A protein surface that mixes greasy, polar and charged side chains poses an awkward problem: a binder must cover the nonpolar parts while replacing the water it strips from the rest. Here that surface belongs to a bacterial transcriptional repressor, and the binder is a 74-residue miniprotein with two helices.

Target sequence: MSAHQTKQRKAITEAIQNAQGPLRPTEIQLIACQNVPRLGIATVYRTINMLLESGEIQAVPIAANDVRYEPTGRGHHHHFLCHSCNKVYDMHGCSGHMSKMIPDGFEMDDHEILIHGKCAACKKAKK

Starting binder: DFEDILEELIEMLKFMPDMRQKMRRMLRKASKKGGGKASRKARRKVRAAFMAMYKFMKKTMKKLLKKLRKAAKQ

Every structure and binding effect described here comes from computation, and none has been measured. Each step edits the template, meaning the best design so far, and is judged against it. Edits always refer to the binder, and target residues are labelled as such. The first template is the starting binder, which the model cannot place on the target with confidence.

The first step, R25Q+A48K+M57Q, is predicted to impair binding. It removes a charge from helix 1, and on helix 2 adds one and makes a methionine polar. Neither design has a dependable pose, so contacts cannot explain the result.

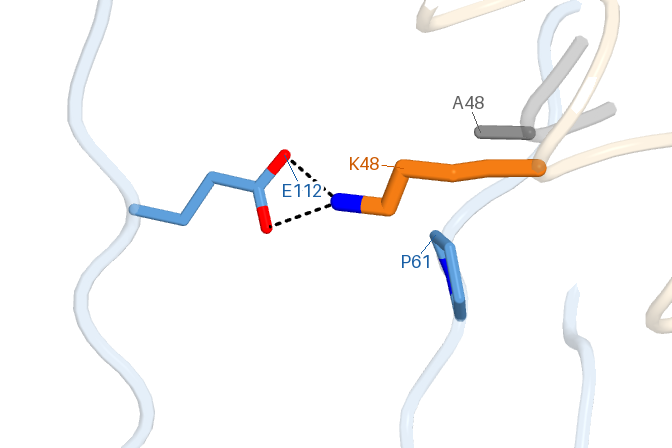
A48K near target P61 and E112, with the old side chain gray, the new one orange and target residues blue. The close-ups each come from a single predicted structure, whose polar contacts are dashed; the description keeps to bonds found in a majority of the models.

E8L, on helix 1, is computed to be unfavorable. Trading an acid for a greasy side chain leaves the binder's placement unresolved.

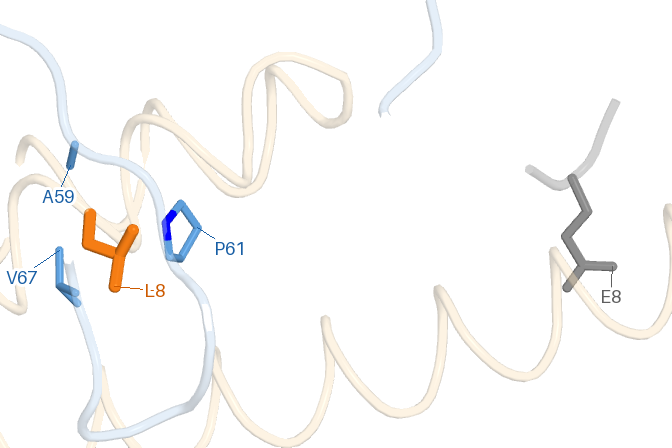
E8L with target A59, P61 and V67, the old binder laid onto the new pose.

With F15D+R40F+F56W, predicted affinity decreases. Helix 1 loses an aromatic ring while helix 2 gains one and enlarges another, but no reliable interface emerges to interpret.

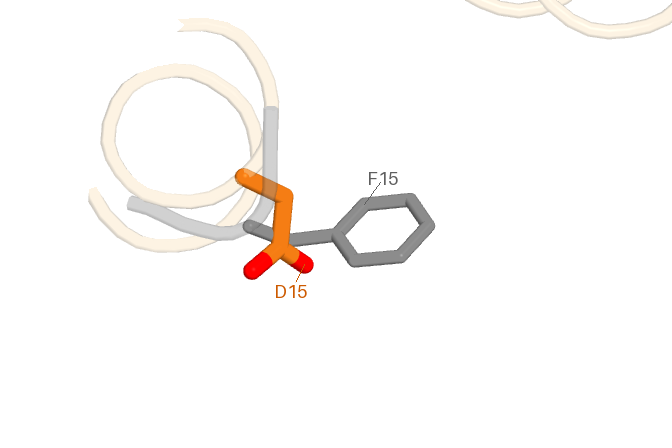
F15D, with the old binder laid onto the new pose and no target residue close enough to draw.

M26E+K41A+K45M is predicted to be harmful. Adding an acid to helix 1 and removing two lysines from helix 2 lowers the positive charge, and the binding mode stays uncertain.

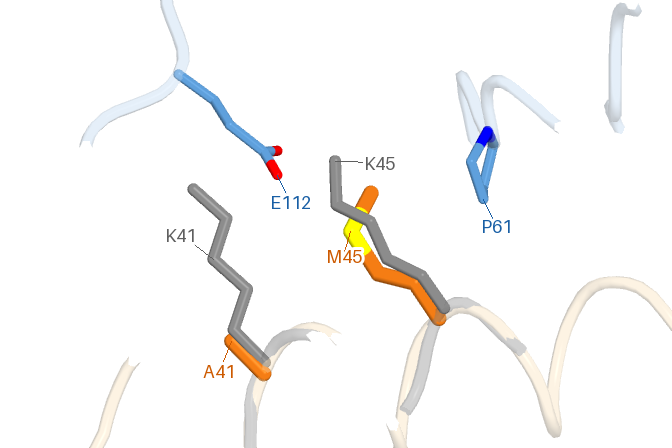
K45M and K41A with target P61 and E112, the old binder laid onto the new pose.

The M57E variant is predicted to bind more weakly. It puts a charge in place of a nonpolar side chain on helix 2, again with no trustworthy pose to show why this matters.

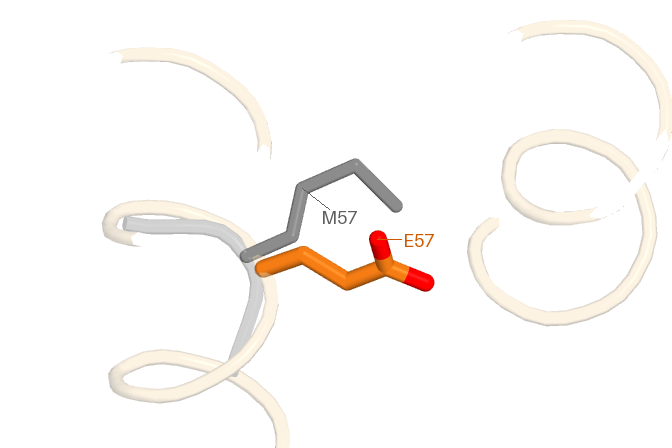
M57E, with the old binder laid onto the new pose and no target residue near enough to show.

K22T is predicted to improve binding greatly, and a confident pose appears. On helix 1, T22 hydrogen-bonds to target N49 and rests against both it and target E53. Threonine offers a hydroxyl and a methyl close to the backbone, which may suit a close approach between helices better than a long lysine. This variant becomes the template.

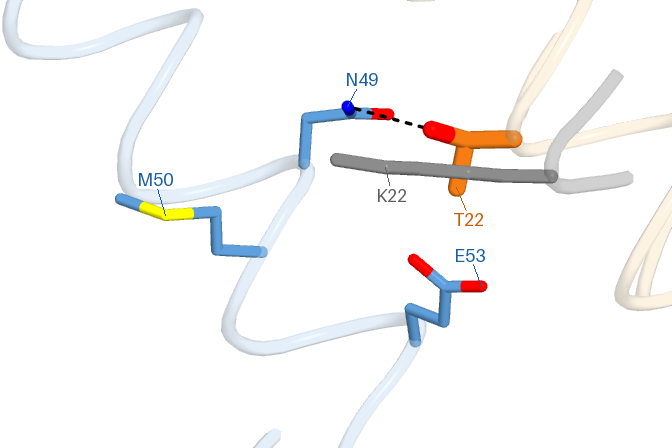
K22T beside target N49, M50 and E53.

Predicted affinity increases with K37Y+F56E+T60F, all on helix 2. K37 formed a salt bridge with target D109, whereas Y37 lies against target D109 and D110 and hydrogen-bonds to the latter. F56 touched target Y45 and V67 and bonded to Y45 through its backbone; E56 leaves V67 but still packs and hydrogen-bonds with Y45. F60 gives up threonine's hydrogen bond to target Y45, covering it and target I41 with a larger nonpolar face. Binder K41 also gains a salt bridge to target E112. The credit cannot be divided, and all three edits enter the template.

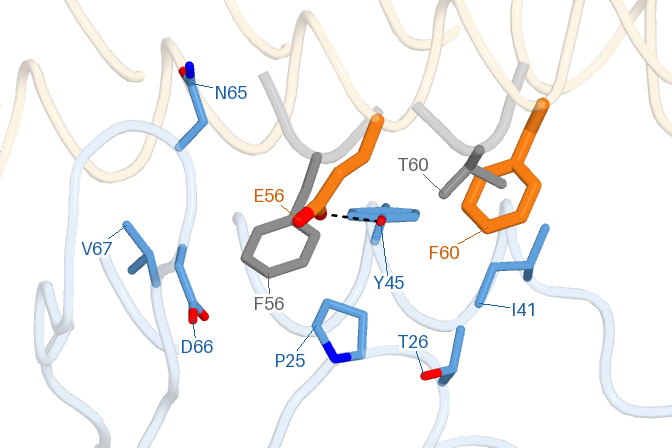
F56E and T60F among target residues including I41, Y45 and V67.

F15M+A49R+A52L is computed to be strongly unfavorable. M15 keeps phenylalanine's contacts with target Y45 and R46 but loses N49. R49 presses on target A59, which alanine only grazed, and L52 shifts from target N65 toward P61 while keeping V67. Farther off, binder Y37 and K41 lose their bonds to target D110 and E112. The bulkier residues may push helix 2 out of position.

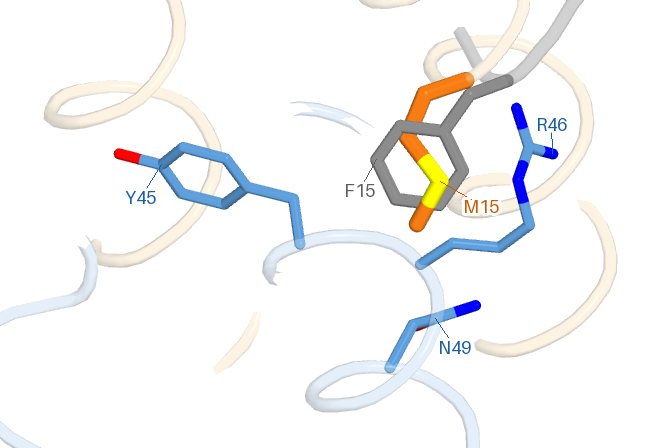
F15M near target Y45, R46 and N49.

The M19P+M53F+K55Q variant is predicted to bind much more weakly. Position 19 scarcely reaches target N49 either way, but proline tends to disrupt a helix. F53 extends methionine's contact with target Y45 to I48 and Y69, while Q55 loses lysine's hydrogen bond to target N65. The bridge from binder K41 to target E112 goes too. Extra contacts at one position do not guarantee a better design.

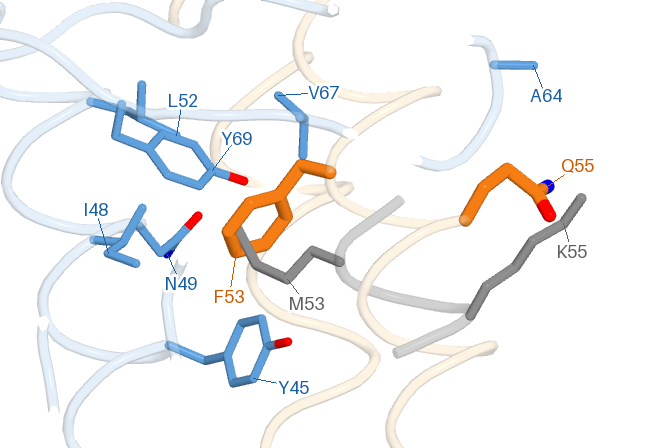
M53F and K55Q with target Y45, I48, A64 and Y69.

F15N+A48I+A49T is predicted to be helpful. Where F15 lay across target Y45, R46 and N49, N15 keeps R46 and hydrogen-bonds to the backbone of target A42. I48 adds target A64 to alanine's contact with P61, and T49 settles against target A59. Binder E8 and M12 also gain packing on the target. Modest growth along the target's strand and loop may improve the fit, though no edit is tested alone. The set is carried into the template.

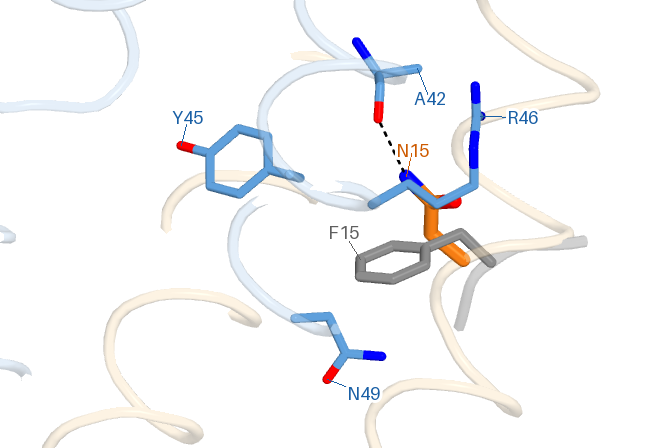
F15N beside target A42, Y45, R46 and N49.

M53H is predicted to be very harmful. M53 nestles against target Y45 and Y69; histidine hydrogen-bonds to Y69 and touches target I48 and L52, but leaves Y45. Binder E8, T22 and F60 also lose contacts. A rigid, polar ring probably fits this hollow less well than a flexible chain.

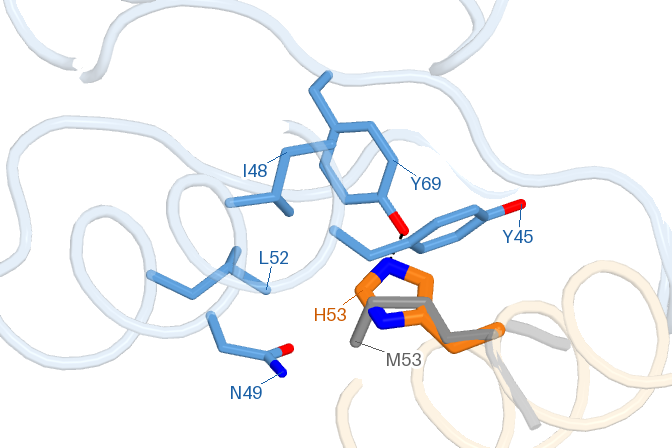
M53H among target Y45, I48, L52 and Y69.

E11S+N15F+M53Q leaves predicted affinity about the same. S11 trades the salt bridge with target R46 for a backbone hydrogen bond, and F15 exchanges the bond to target A42 for packing on Y45. Q53, shaped much like methionine, stays on target Y45 and hydrogen-bonds to N49 and Y69. Binder D4 gains a salt bridge to target R38 as binder E8 loses contacts. Gains and losses may cancel, and the template stays.

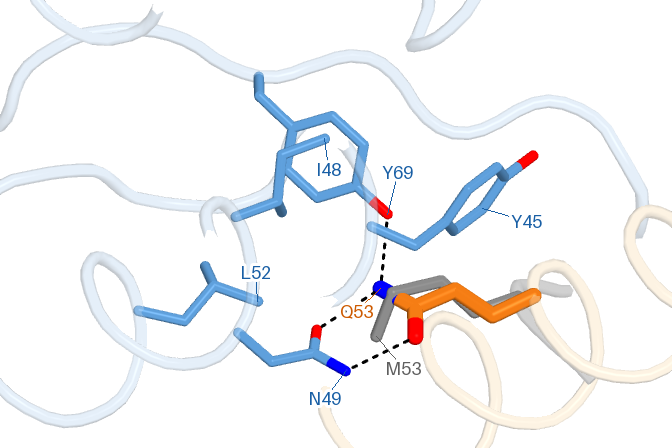
M53Q with target Y45, N49 and Y69.

F50L is predicted to impair binding. On helix 2, the phenylalanine reaches target L52, while leucine makes no lasting contact with the target. Greasiness alone seems insufficient without the reach.

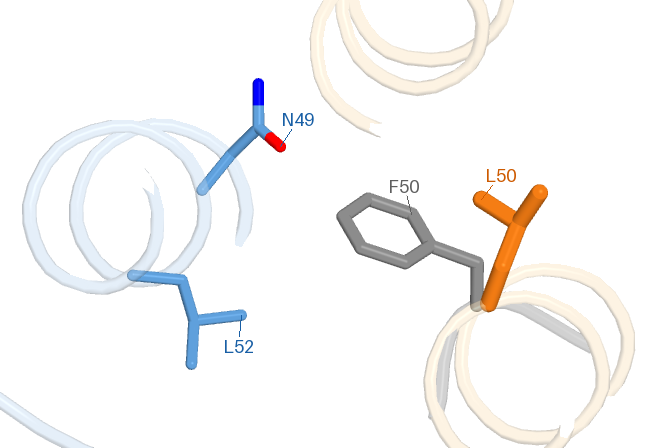
F50L near target N49 and L52.

For K29R+A52S+M53V, predicted affinity decreases. R29 gains a hydrogen bond to the backbone of target E53, which lysine hardly approached, and S52 keeps alanine's contacts with target N65 and V67. The short, branched V53 retains target Y45 but loses Y69, and binder Y37 loses its bond to target D110. Poorer filling at position 53 is one plausible cause.

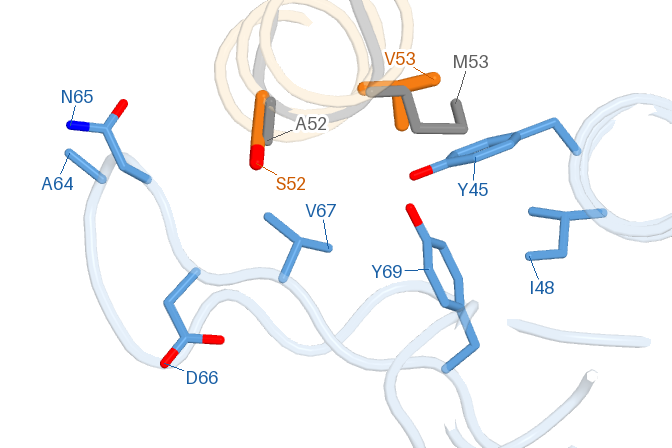
A52S and M53V with target Y45, N65, V67 and Y69.

M53A is computed to be unfavorable. Alanine only brushes target Y45 and Y69, on which methionine packed. With the other substitutions here, this suggests a need for both length and flexibility.

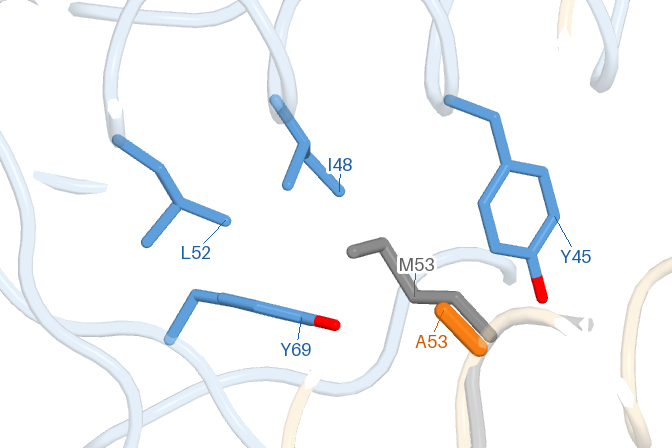
M53A beside target Y45, I48, L52 and Y69.

The Y37N variant is predicted to bind more weakly. Asparagine just skims target D109, giving up tyrosine's packing and its hydrogen bond to target D110. Binder K41 also loses its bridge to target E112, so the ring may help steady this end of the interface.

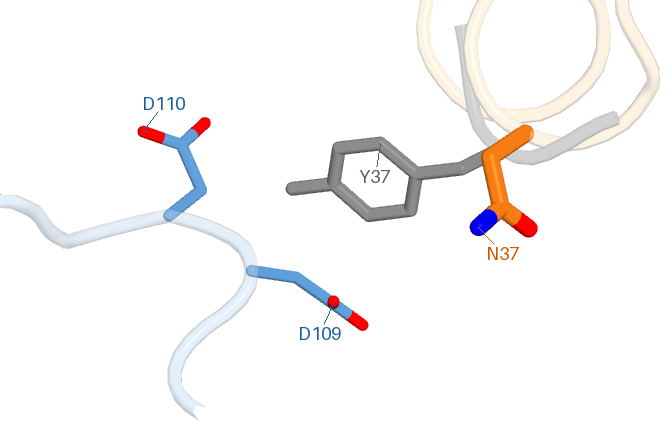
Y37N near target D109 and D110.

M19A is predicted to be harmless, with no clear gain. Methionine's contact with target N49 fades, as do those of binder I48 with target A64 and binder M53 with target Y69. The long side chain appears dispensable, but the template keeps it.

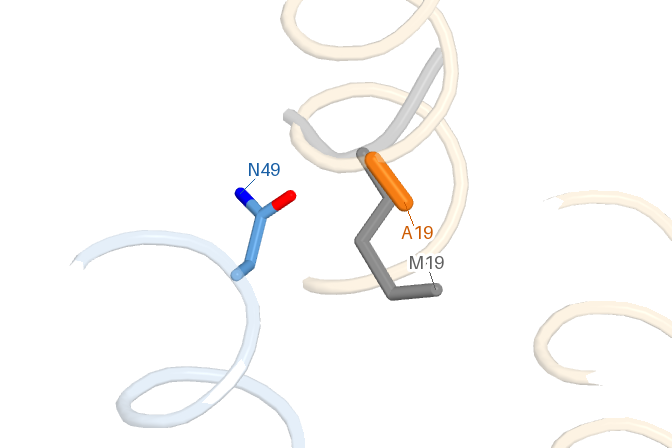
M19A beside target N49.

With I48V, predicted affinity is essentially unchanged. Valine loses target A64 but still rests on P61, apparently the more useful contact. The template retains isoleucine.

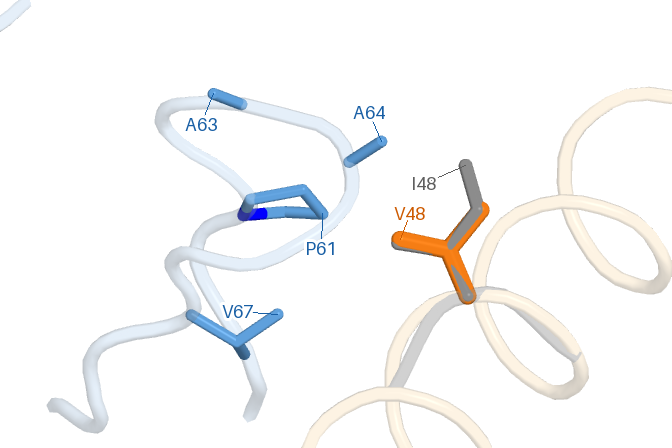
I48V near target P61, A63, A64 and V67.

E11K+K41Y+K55R is predicted to impair binding severely, and the pose becomes uncertain. In the template, E11 pairs with target R46, K41 with target D110 and E112, and K55 hydrogen-bonds to target N65. Reversing one charge and removing another probably undoes attractions at separate parts of the site, although no single edit can be blamed.

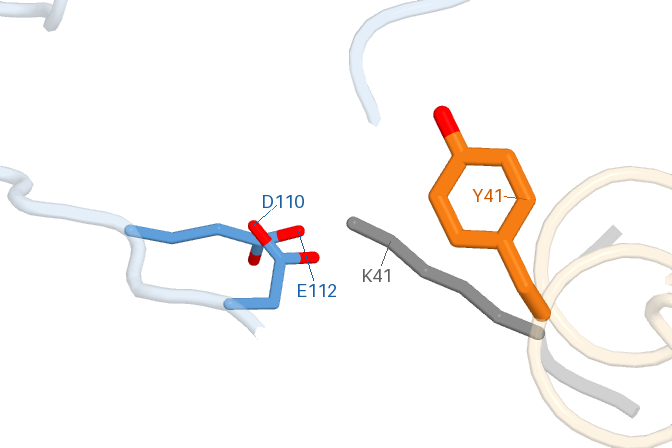
K41Y with target D110 and E112, the variant laid onto the earlier design's pose.

The best design overall carries K22T, K37Y+F56E+T60F and F15N+A48I+A49T. It has a confident pose and is predicted to bind far more tightly than the starting binder.

Final binder: DFEDILEELIEMLKNMPDMRQTMRRMLRKASKKGGGYASRKARRKVRITFMAMYKEMKKFMKKLLKKLRKAAKQ

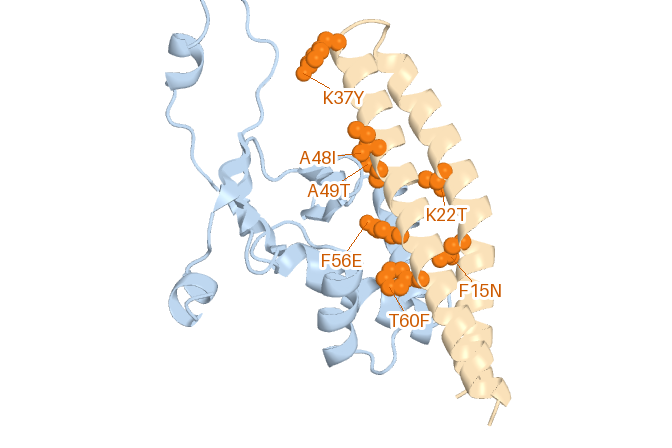
The final complex, with the target pale blue, the binder pale orange and side chains that differ from the start as orange spheres.

For this target, the predictions favor a binder that surrounds target Y45, here with M12, M53, E56, M57 and F60. Position 53 does best with a long, unbranched side chain such as methionine, or perhaps glutamine, and position 50 with a ring that reaches target L52. Threonine at 22, facing target N49 and E53, gives the clearest single predicted gain. At the charged patches, the model favors tyrosine at 37 and lysine at 41 against target D109, D110 and E112, and an acid at 11 opposite target R46, though the evidence for 11 and 41 comes only from combined edits. Compact residues at 48, 49 and 52 suit the stretch from target A59 to V67, while position 19 tolerates alanine and 48 valine.

The predictions argue against rings or short side chains at 53 and against shrinking 37 or 50. More tentatively, they disfavor bulk at 49 and 52, proline within helix 1, and a positive charge facing target R46.